Side-chain replacements in a nanobody against 3-hydroxyacyl-ACP dehydratase

The target is 3-hydroxyacyl-ACP dehydratase from Flavihumibacter: MILTGDFFTMQTLDKGDGMVKAGLLWNAEHPIFKGHFPGQPVVPGVCMIQLIQETLEQALDKPVQLISSSQIKFLHVIDPHQFPATDLLIQYSVNAMGTYQVSSTLQLGNTTFLKMNAVFSA

The starting nanobody, numbered sequentially along its chain: QVQLQESGGGLVQAGGSLRLSCAASGSIFRLRNFGWYRQAPGKQRELVAVIASGGTIYADSVKGRFTISRDNAKNTVYLQMDSLRPEDTAVYYCNAIRLSRSGSSYWGQGTQVTVSS

Here is the predicted structure of the unmutated complex.
């Protein structure tokens, strides 16, 4: 875990039936935000990808590796002062080859920040 | 000391192509997480593309037209921009992020891309 417990805190984690729901509390004072962007902190896209991987690894209790991301939609920026907490929903299926087809949504109420379709391997 | 250096910007007609380069120092290139961002006048800086060890990601506005890639031998990340539109006009910035407890964000100086109609 690189970001979990440092860049954000995972306040809740519920899992079952190919579904993972996580409550995330951003660390608005994290040094990454000083450079991304000075004067206006925004959660970086690479951090969203990494935290999805870490959340999936925690839910599956095993390491996974991102193979590809076929679609990503950045629908609303996350300023951690304006949105100190957000919810992550992961839906996944696994094929016989051990490859995970993953759909992720980062949201708060009716606001969607990111939707991402990705493929992971274990 | 220059850690990221963009080049390849310029003036191009709509429908044209440009290739941006981001030369990175060896230590920064080993971070493996690179992005291209752009900022148009009066707008916030926005993500264009990311390349990480597990894959690439594109903003919807550029998907199918832009391609991010890397050349490990030259410590360089590229953005190939095809089918350019006037709304692609912006300063383009290369970015690297250290994913760690002492993490930080590294930026180049930017390169201007201007697409004329």
């Amino acid at each position: 875990m690189i970001l979990t417990g440092d860049f954000f805190t995972m306040q809740t984690l519920d899992k079952g039936d190919g579904m993972v729901k996580a409550g995330l509390l951003w660390n608005a004072e994290h040094p990454i935000f000083k450079g991304h962007f000075p004067g206006q902190p925004v959660v970086p896209g690479v951090c969203m990808i990494q935290l999805i991987q870490e959340t999936l690894e925690q839910a599956l209790d095993k390491p996974v590796q991102l193979i590809s991301s076929s679609q990503i939609k950045f629908l609303h920026v996350i300023d951690p002062h304006q949105f100190p907490a957000t919810d992550l929903l992961i839906q996944y299926s696994v094929n016989a080859m051990g490859t995970y087809q993953v759909s992720s949504t980062l949201q708060l109420g009716n606001t969607t920040f990111l939707k991402m379709n990705a493929v992971f391997s274990a | 000391q220059v850690q990221l250096q963009e080049s390849g910007g310029g003036l191009v007609q709509a429908g044209g192509s440009l290739r941006l380069s981001c030369a990175a120092s060896g230590s920064i290139f080993r971070l493996r997480n690179f992005g291209w961002y752009r900022q148009a006048p009066g707008k916030q800086r926005e993500l264009v593309a990311v390349i990480a060890s597990g894959g690439t990601i594109y903003a919807d506005s550029v998907k199918g037209r832009f391609t991010i890639s890397r050349d490990n031998a030259k410590n360089t990340v590229y953005l190939q921009m095809d089918s350019l539109r006037p709304e692609d006009t912006a300063v383009y910035y290369c970015n690297a992020i250290r994913l760690s407890r002492s993490g930080s964000s590294y930026w180049g100086q930017g390169t201007q891309v201007t697409v004329s109609s």

All structures and effects on binding are a prediction model's estimates, not measurements.

1. After I57L in CDR2 and L99R in CDR3, the binder is predicted to bind more loosely than the starting design, which remains the incumbent. I57 rests against target I49, S69 and I72, and L99 against target Q50. The mutant has no reliable pose, so a poorer fit from the altered branching or added charge is only a guess.

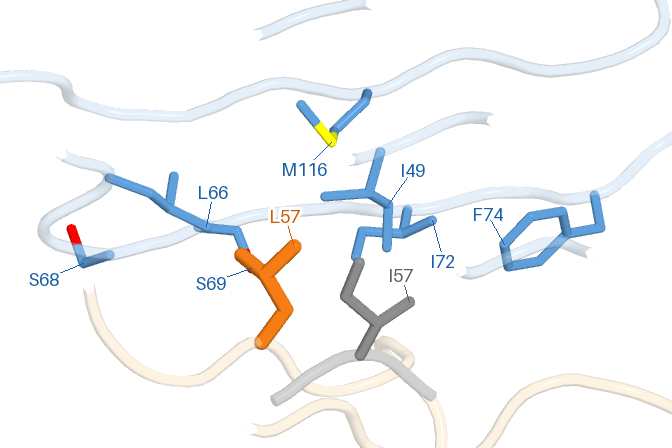
I57L near target I49, S69 and I72, with the old side chain gray, the new one orange and target residues blue. These views use one predicted model apiece and draw its polar contacts as dashes; the text counts only contacts that most of the models share.

2. Here is what R101K and S105K in CDR3 do: they lower predicted affinity. In the incumbent, R101 meets target D6 and S105 lies against target G35. Lysine keeps the charge at 101 but adds length and charge at 105. The mutant cannot be placed with confidence, and either replacement could be responsible.

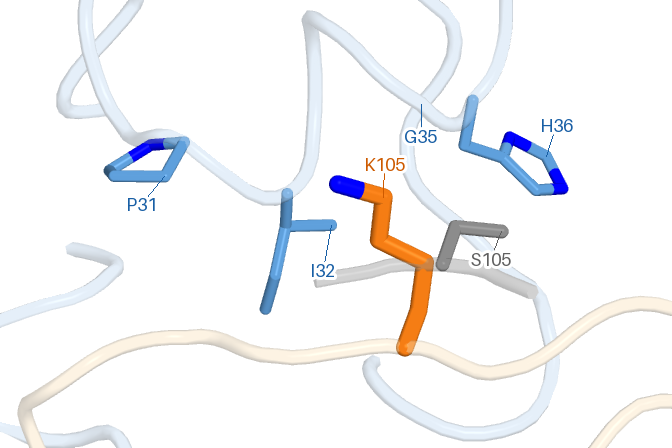
S105K beside target I32, G35 and H36.

3. Assuming the binder acquires R98Q and L99S in CDR3, the complex is expected to be less stable. R98 only grazes target I32, whereas L99 leans on target Q50. The new contacts are uncertain, but both polar substitutes for L99 so far accompany a setback, suggesting that its hydrocarbon surface matters.

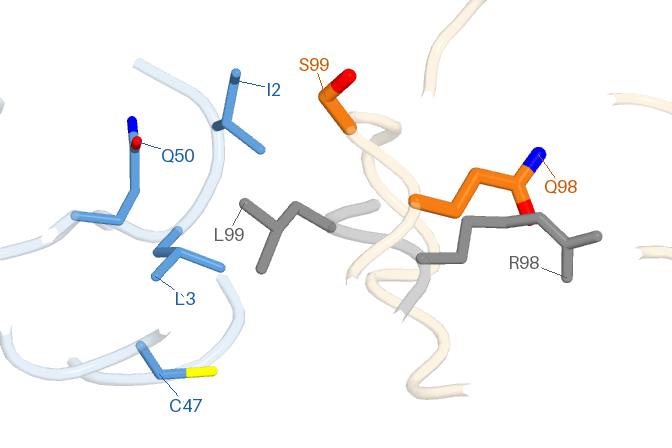
R98Q and L99S, with target L3, C47 and Q50.

4. The predicted effect of I97V and S104G in CDR3 on affinity is beneficial. The smaller V97 keeps target I32 and V46 but gives up P44, while G104 brushes target P31 as well as I32. Binder S105 gains a hydrogen bond to target H36. Trimming these side chains may let the loop settle better, and both replacements enter the incumbent.

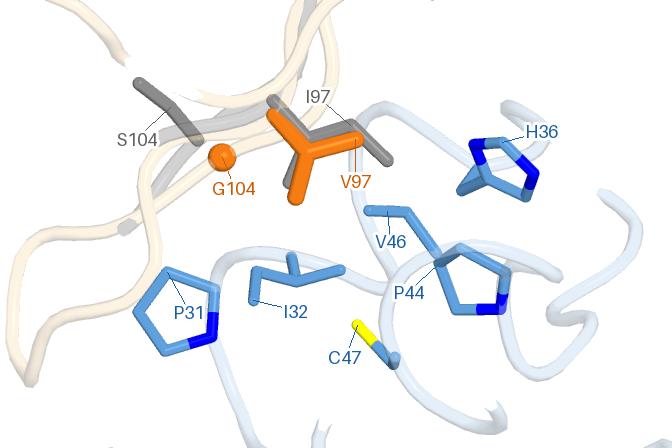
I97V and S104G among target P31, I32, P44 and V46.

5. S100R and S105R in CDR3: predicted binding deteriorates sharply versus the incumbent. The backbone of S100 hydrogen-bonds to target H30, and S105 sits against target G35 and H36, bonding to the latter. Long, charged arginines may not fit where these serines do, although no dependable pose confirms this.

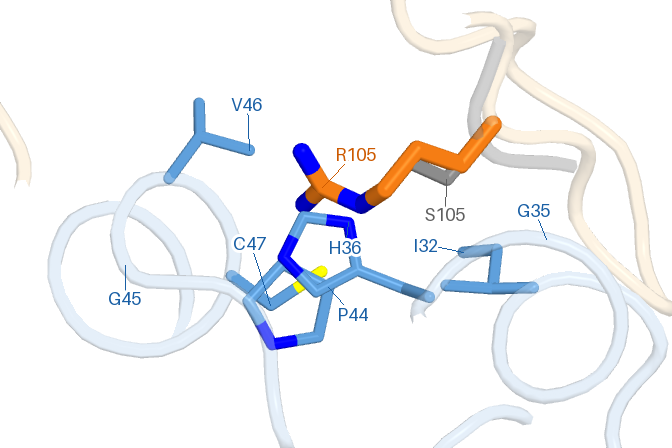
S105R laid onto the earlier design's pose, near target I32, G35 and H36.

6. After A52F and S53N in CDR2, the binder is predicted to bind tighter. A52 has no lasting contact, but F52 reaches target V46, I49, Q50 and L66, a largely hydrophobic patch suited to an aromatic ring. Position 53 makes no steady contact before or after, so the ring is the likelier cause, though it is not tested alone. Both replacements are carried forward.

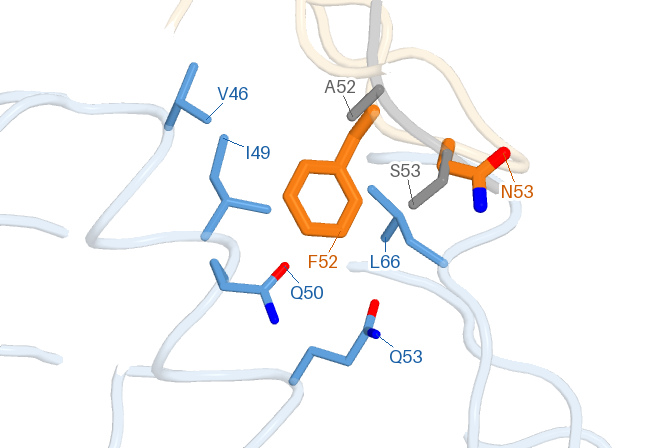
A52F and S53N, with target V46, I49, Q50 and L66.

7. Here is what T56W in CDR2 and R101W in CDR3 do: they greatly lower predicted affinity. T56 skims the target strand at I67, S68 and S69, and R101 now forms a salt bridge with target D6. Tryptophan cannot supply that charge and adds bulk at both sites, but where the rings would lie is unresolved.

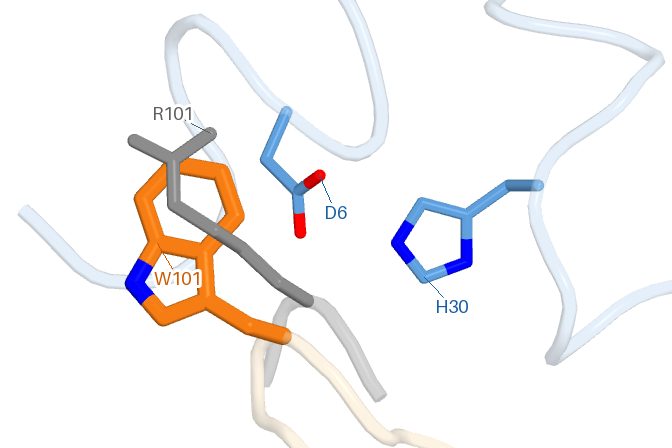
R101W beside target D6 and H30.

8. Assuming the binder acquires G104D and S105T in CDR3, the modelled complex becomes less stable. D104 still grazes target I32 but no longer P31. T105 stays against target G35 and trades the hydrogen bond to H36 for one to the backbone of I32. Binder R101 loses its salt bridge and binder D60 its packing on target Q71, so the cost may lie partly beyond the replaced positions.

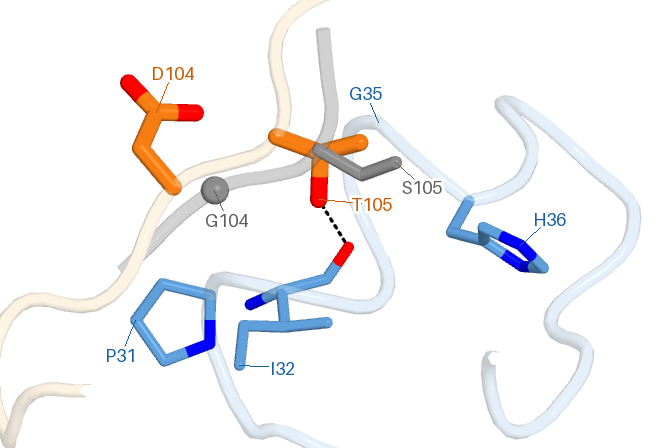
G104D and S105T near target P31, I32, G35 and H36.

9. The expected effect of R101L and G104W in CDR3 on affinity is strongly detrimental. Leucine removes the charge that pairs with target D6, and tryptophan puts a large ring where glycine lightly touches target P31 and I32. Either could disturb the loop, but the mutant's placement is too uncertain to tell.

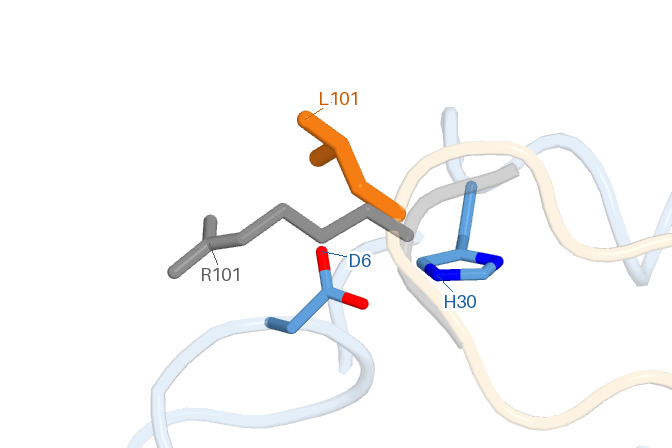
R101L with target D6 and H30.

10. F34Y in CDR1 and G55V in CDR2: predicted binding improves greatly over the incumbent. V55 sets a hydrophobic side chain against target L66, which glycine hardly reaches, and Y34 newly brushes target V46. In the binder's framework, Y37 gains a hydrogen bond to the backbone of target G45, and Q44 packs against and bonds to target H76. These gains apparently outweigh losses elsewhere, including binder R101's salt bridge and binder I57's contact with target I49. The pair shares the credit, and this mutant becomes the incumbent.

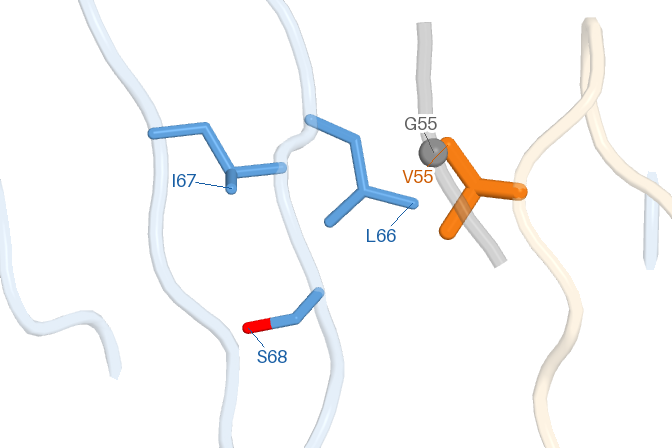
G55V beside target L66, I67 and S68.

11. After V55I in CDR2 and L99V in CDR3, the binder is expected to bind more loosely. I55 touches target I67 as well as L66, while the shorter V99 keeps target L3 and Q50 but loses V46. Binder S105 regains its bond to target H36, but binder Q44 loses its bonds to target H76 and V77. Extra reach at 55 seems not to repay these losses.

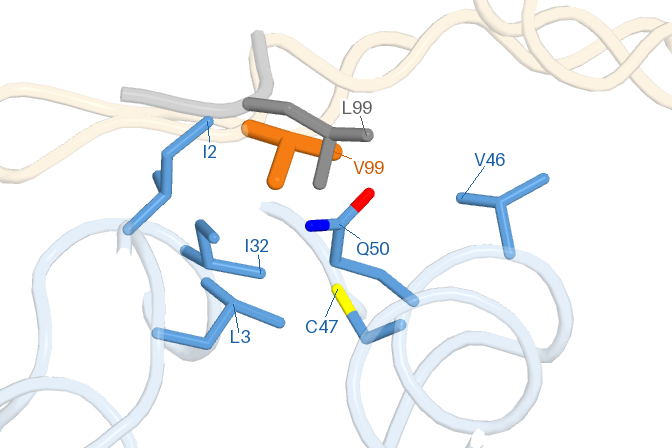
L99V among target L3, V46 and Q50.

12. Here is what A59L in CDR2 and G103Y in CDR3 do: they sharply lower computed affinity. L59 grazes target F74 in addition to I72. Where G103 only skims the target's H30 to I32 stretch, Y103 lies against I2, L3, D6, H30 and I32, hydrogen-bonding to D6 and the backbone of I2. These richer contacts do not explain the result. Perhaps the loop needs a backbone shape that glycine adopts more easily.

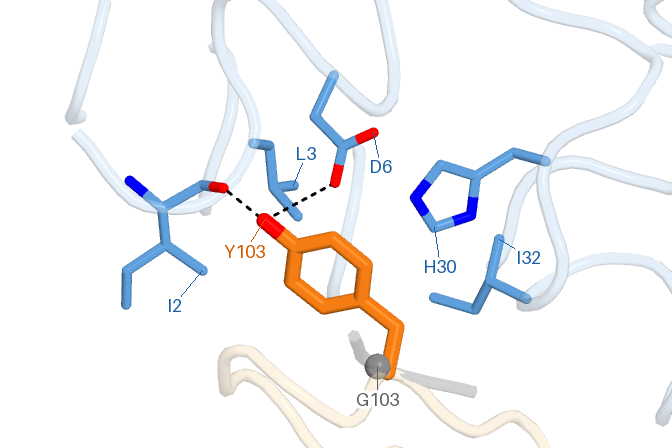
G103Y with target I2, L3, D6, H30 and I32.

13. Assuming the binder acquires N33W in CDR1 and G103H in CDR3, the complex is predicted to be far less stable. W33 keeps target V46 and adds I49, and H103 settles against target I2, L3 and H30. Meanwhile, binder Q44 loses its bonds to target H76 and V77. Added bulk may shift the binder at the framework's expense, or the missing glycine may again matter.

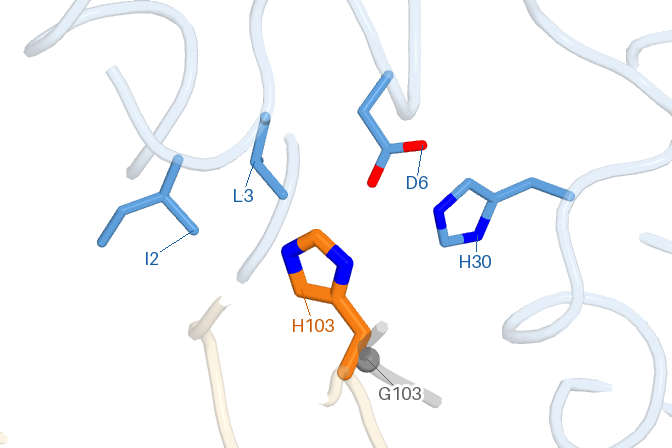
G103H near target I2, L3 and H30.

14. From N33Q in CDR1 and F52Y in CDR2, little or no effect on affinity is expected. Q33 touches target V46 as asparagine does. Y52 loses target V46 but hydrogen-bonds to Q50 and Q53, and binder S105 bonds to target H36. These gains may offset the lost bonds from binder Y37 and Q44 to target G45 and H76. The incumbent stays.

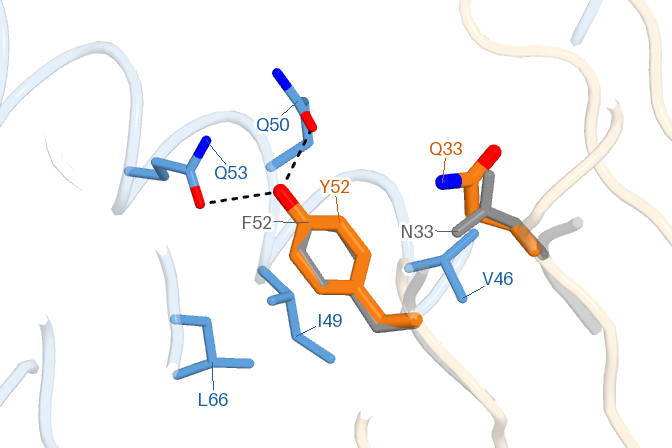
F52Y and N33Q, with target V46, I49, Q50 and Q53.

15. F52W in CDR2 and L99H in CDR3: modelled binding deteriorates greatly versus the incumbent. W52 covers phenylalanine's patch plus target Q53, bonding to target Q50 and the backbone of V46. H99 exchanges target V46 for C47, and binder Q44 loses its bonds to target H76 and V77. The loss of leucine fits the earlier setbacks at 99, though the larger ring at 52 could also contribute.

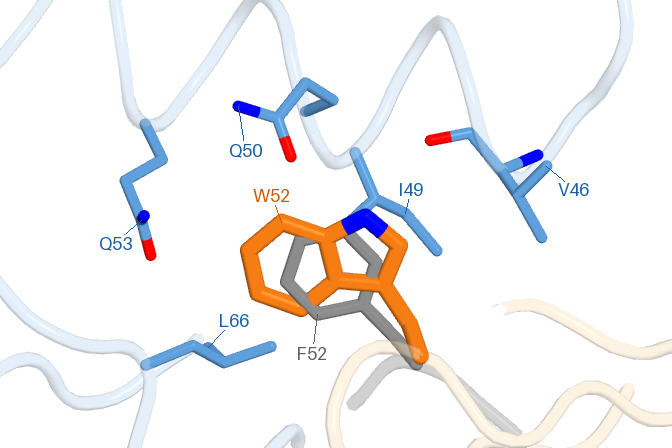
F52W among target V46, I49, Q50, Q53 and L66.

16. After G104V and S105Y in CDR3, the binder is predicted to bind far more loosely. V104 loses glycine's light touch on target P31 and I32, while Y105 extends beyond target I32 to G35, H36 and P44. Binder W107 gains a bond to the backbone of target G35, but binder Y37 and Q44 lose theirs to target G45 and H76. This end of CDR3 appears to tolerate bulk poorly.

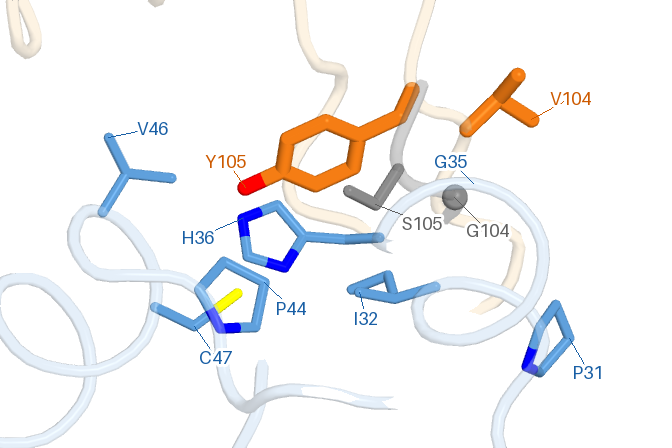
G104V and S105Y near target I32, G35, H36 and P44.

The best design is mutant 10, which carries F34Y, A52F, S53N, G55V, I97V and S104G. It has a confidently modelled interface and is predicted to bind far better than the start.

Its sequence is: QVQLQESGGGLVQAGGSLRLSCAASGSIFRLRNYGWYRQAPGKQRELVAVIFNGVTIYADSVKGRFTISRDNAKNTVYLQMDSLRPEDTAVYYCNAVRLSRSGGSYWGQGTQVTVSS

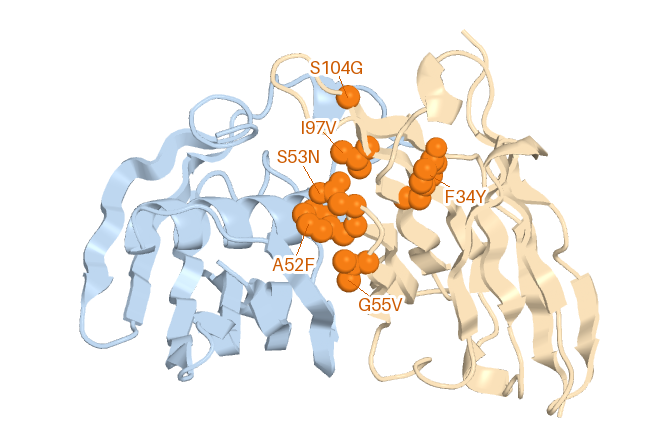
The final complex, with the target pale blue, the binder pale orange and side chains that differ from the start as orange spheres.

The predictions favor hydrophobic cover over target V46, I49 and L66 and their neighbors. The binder supplies it with phenylalanine at 52, valines at 50, 55 and 97, isoleucine at 57 and leucine at 99. Tyrosine at 52 is tolerated alongside N33Q, whereas every mutant that replaces L99 fares worse.

They also favor an engaged framework. Binder L47 covers target I72 and F74, and the aromatic Y93 and W107 meet target F37. Polar side chains add hydrogen bonds: binder Y37 to target G45, Q44 to target H76 and V77, D60 to target Q71, and K63 to target S70.

In CDR3, the predictions favor keeping the binder's R101 and its small G103, G104 and S105. Because replacements come in pairs, each single-position preference is an inference. The most consistent thing to avoid is enlarging binder positions 103 to 105, which accompanies weaker predicted binding even when it adds contacts.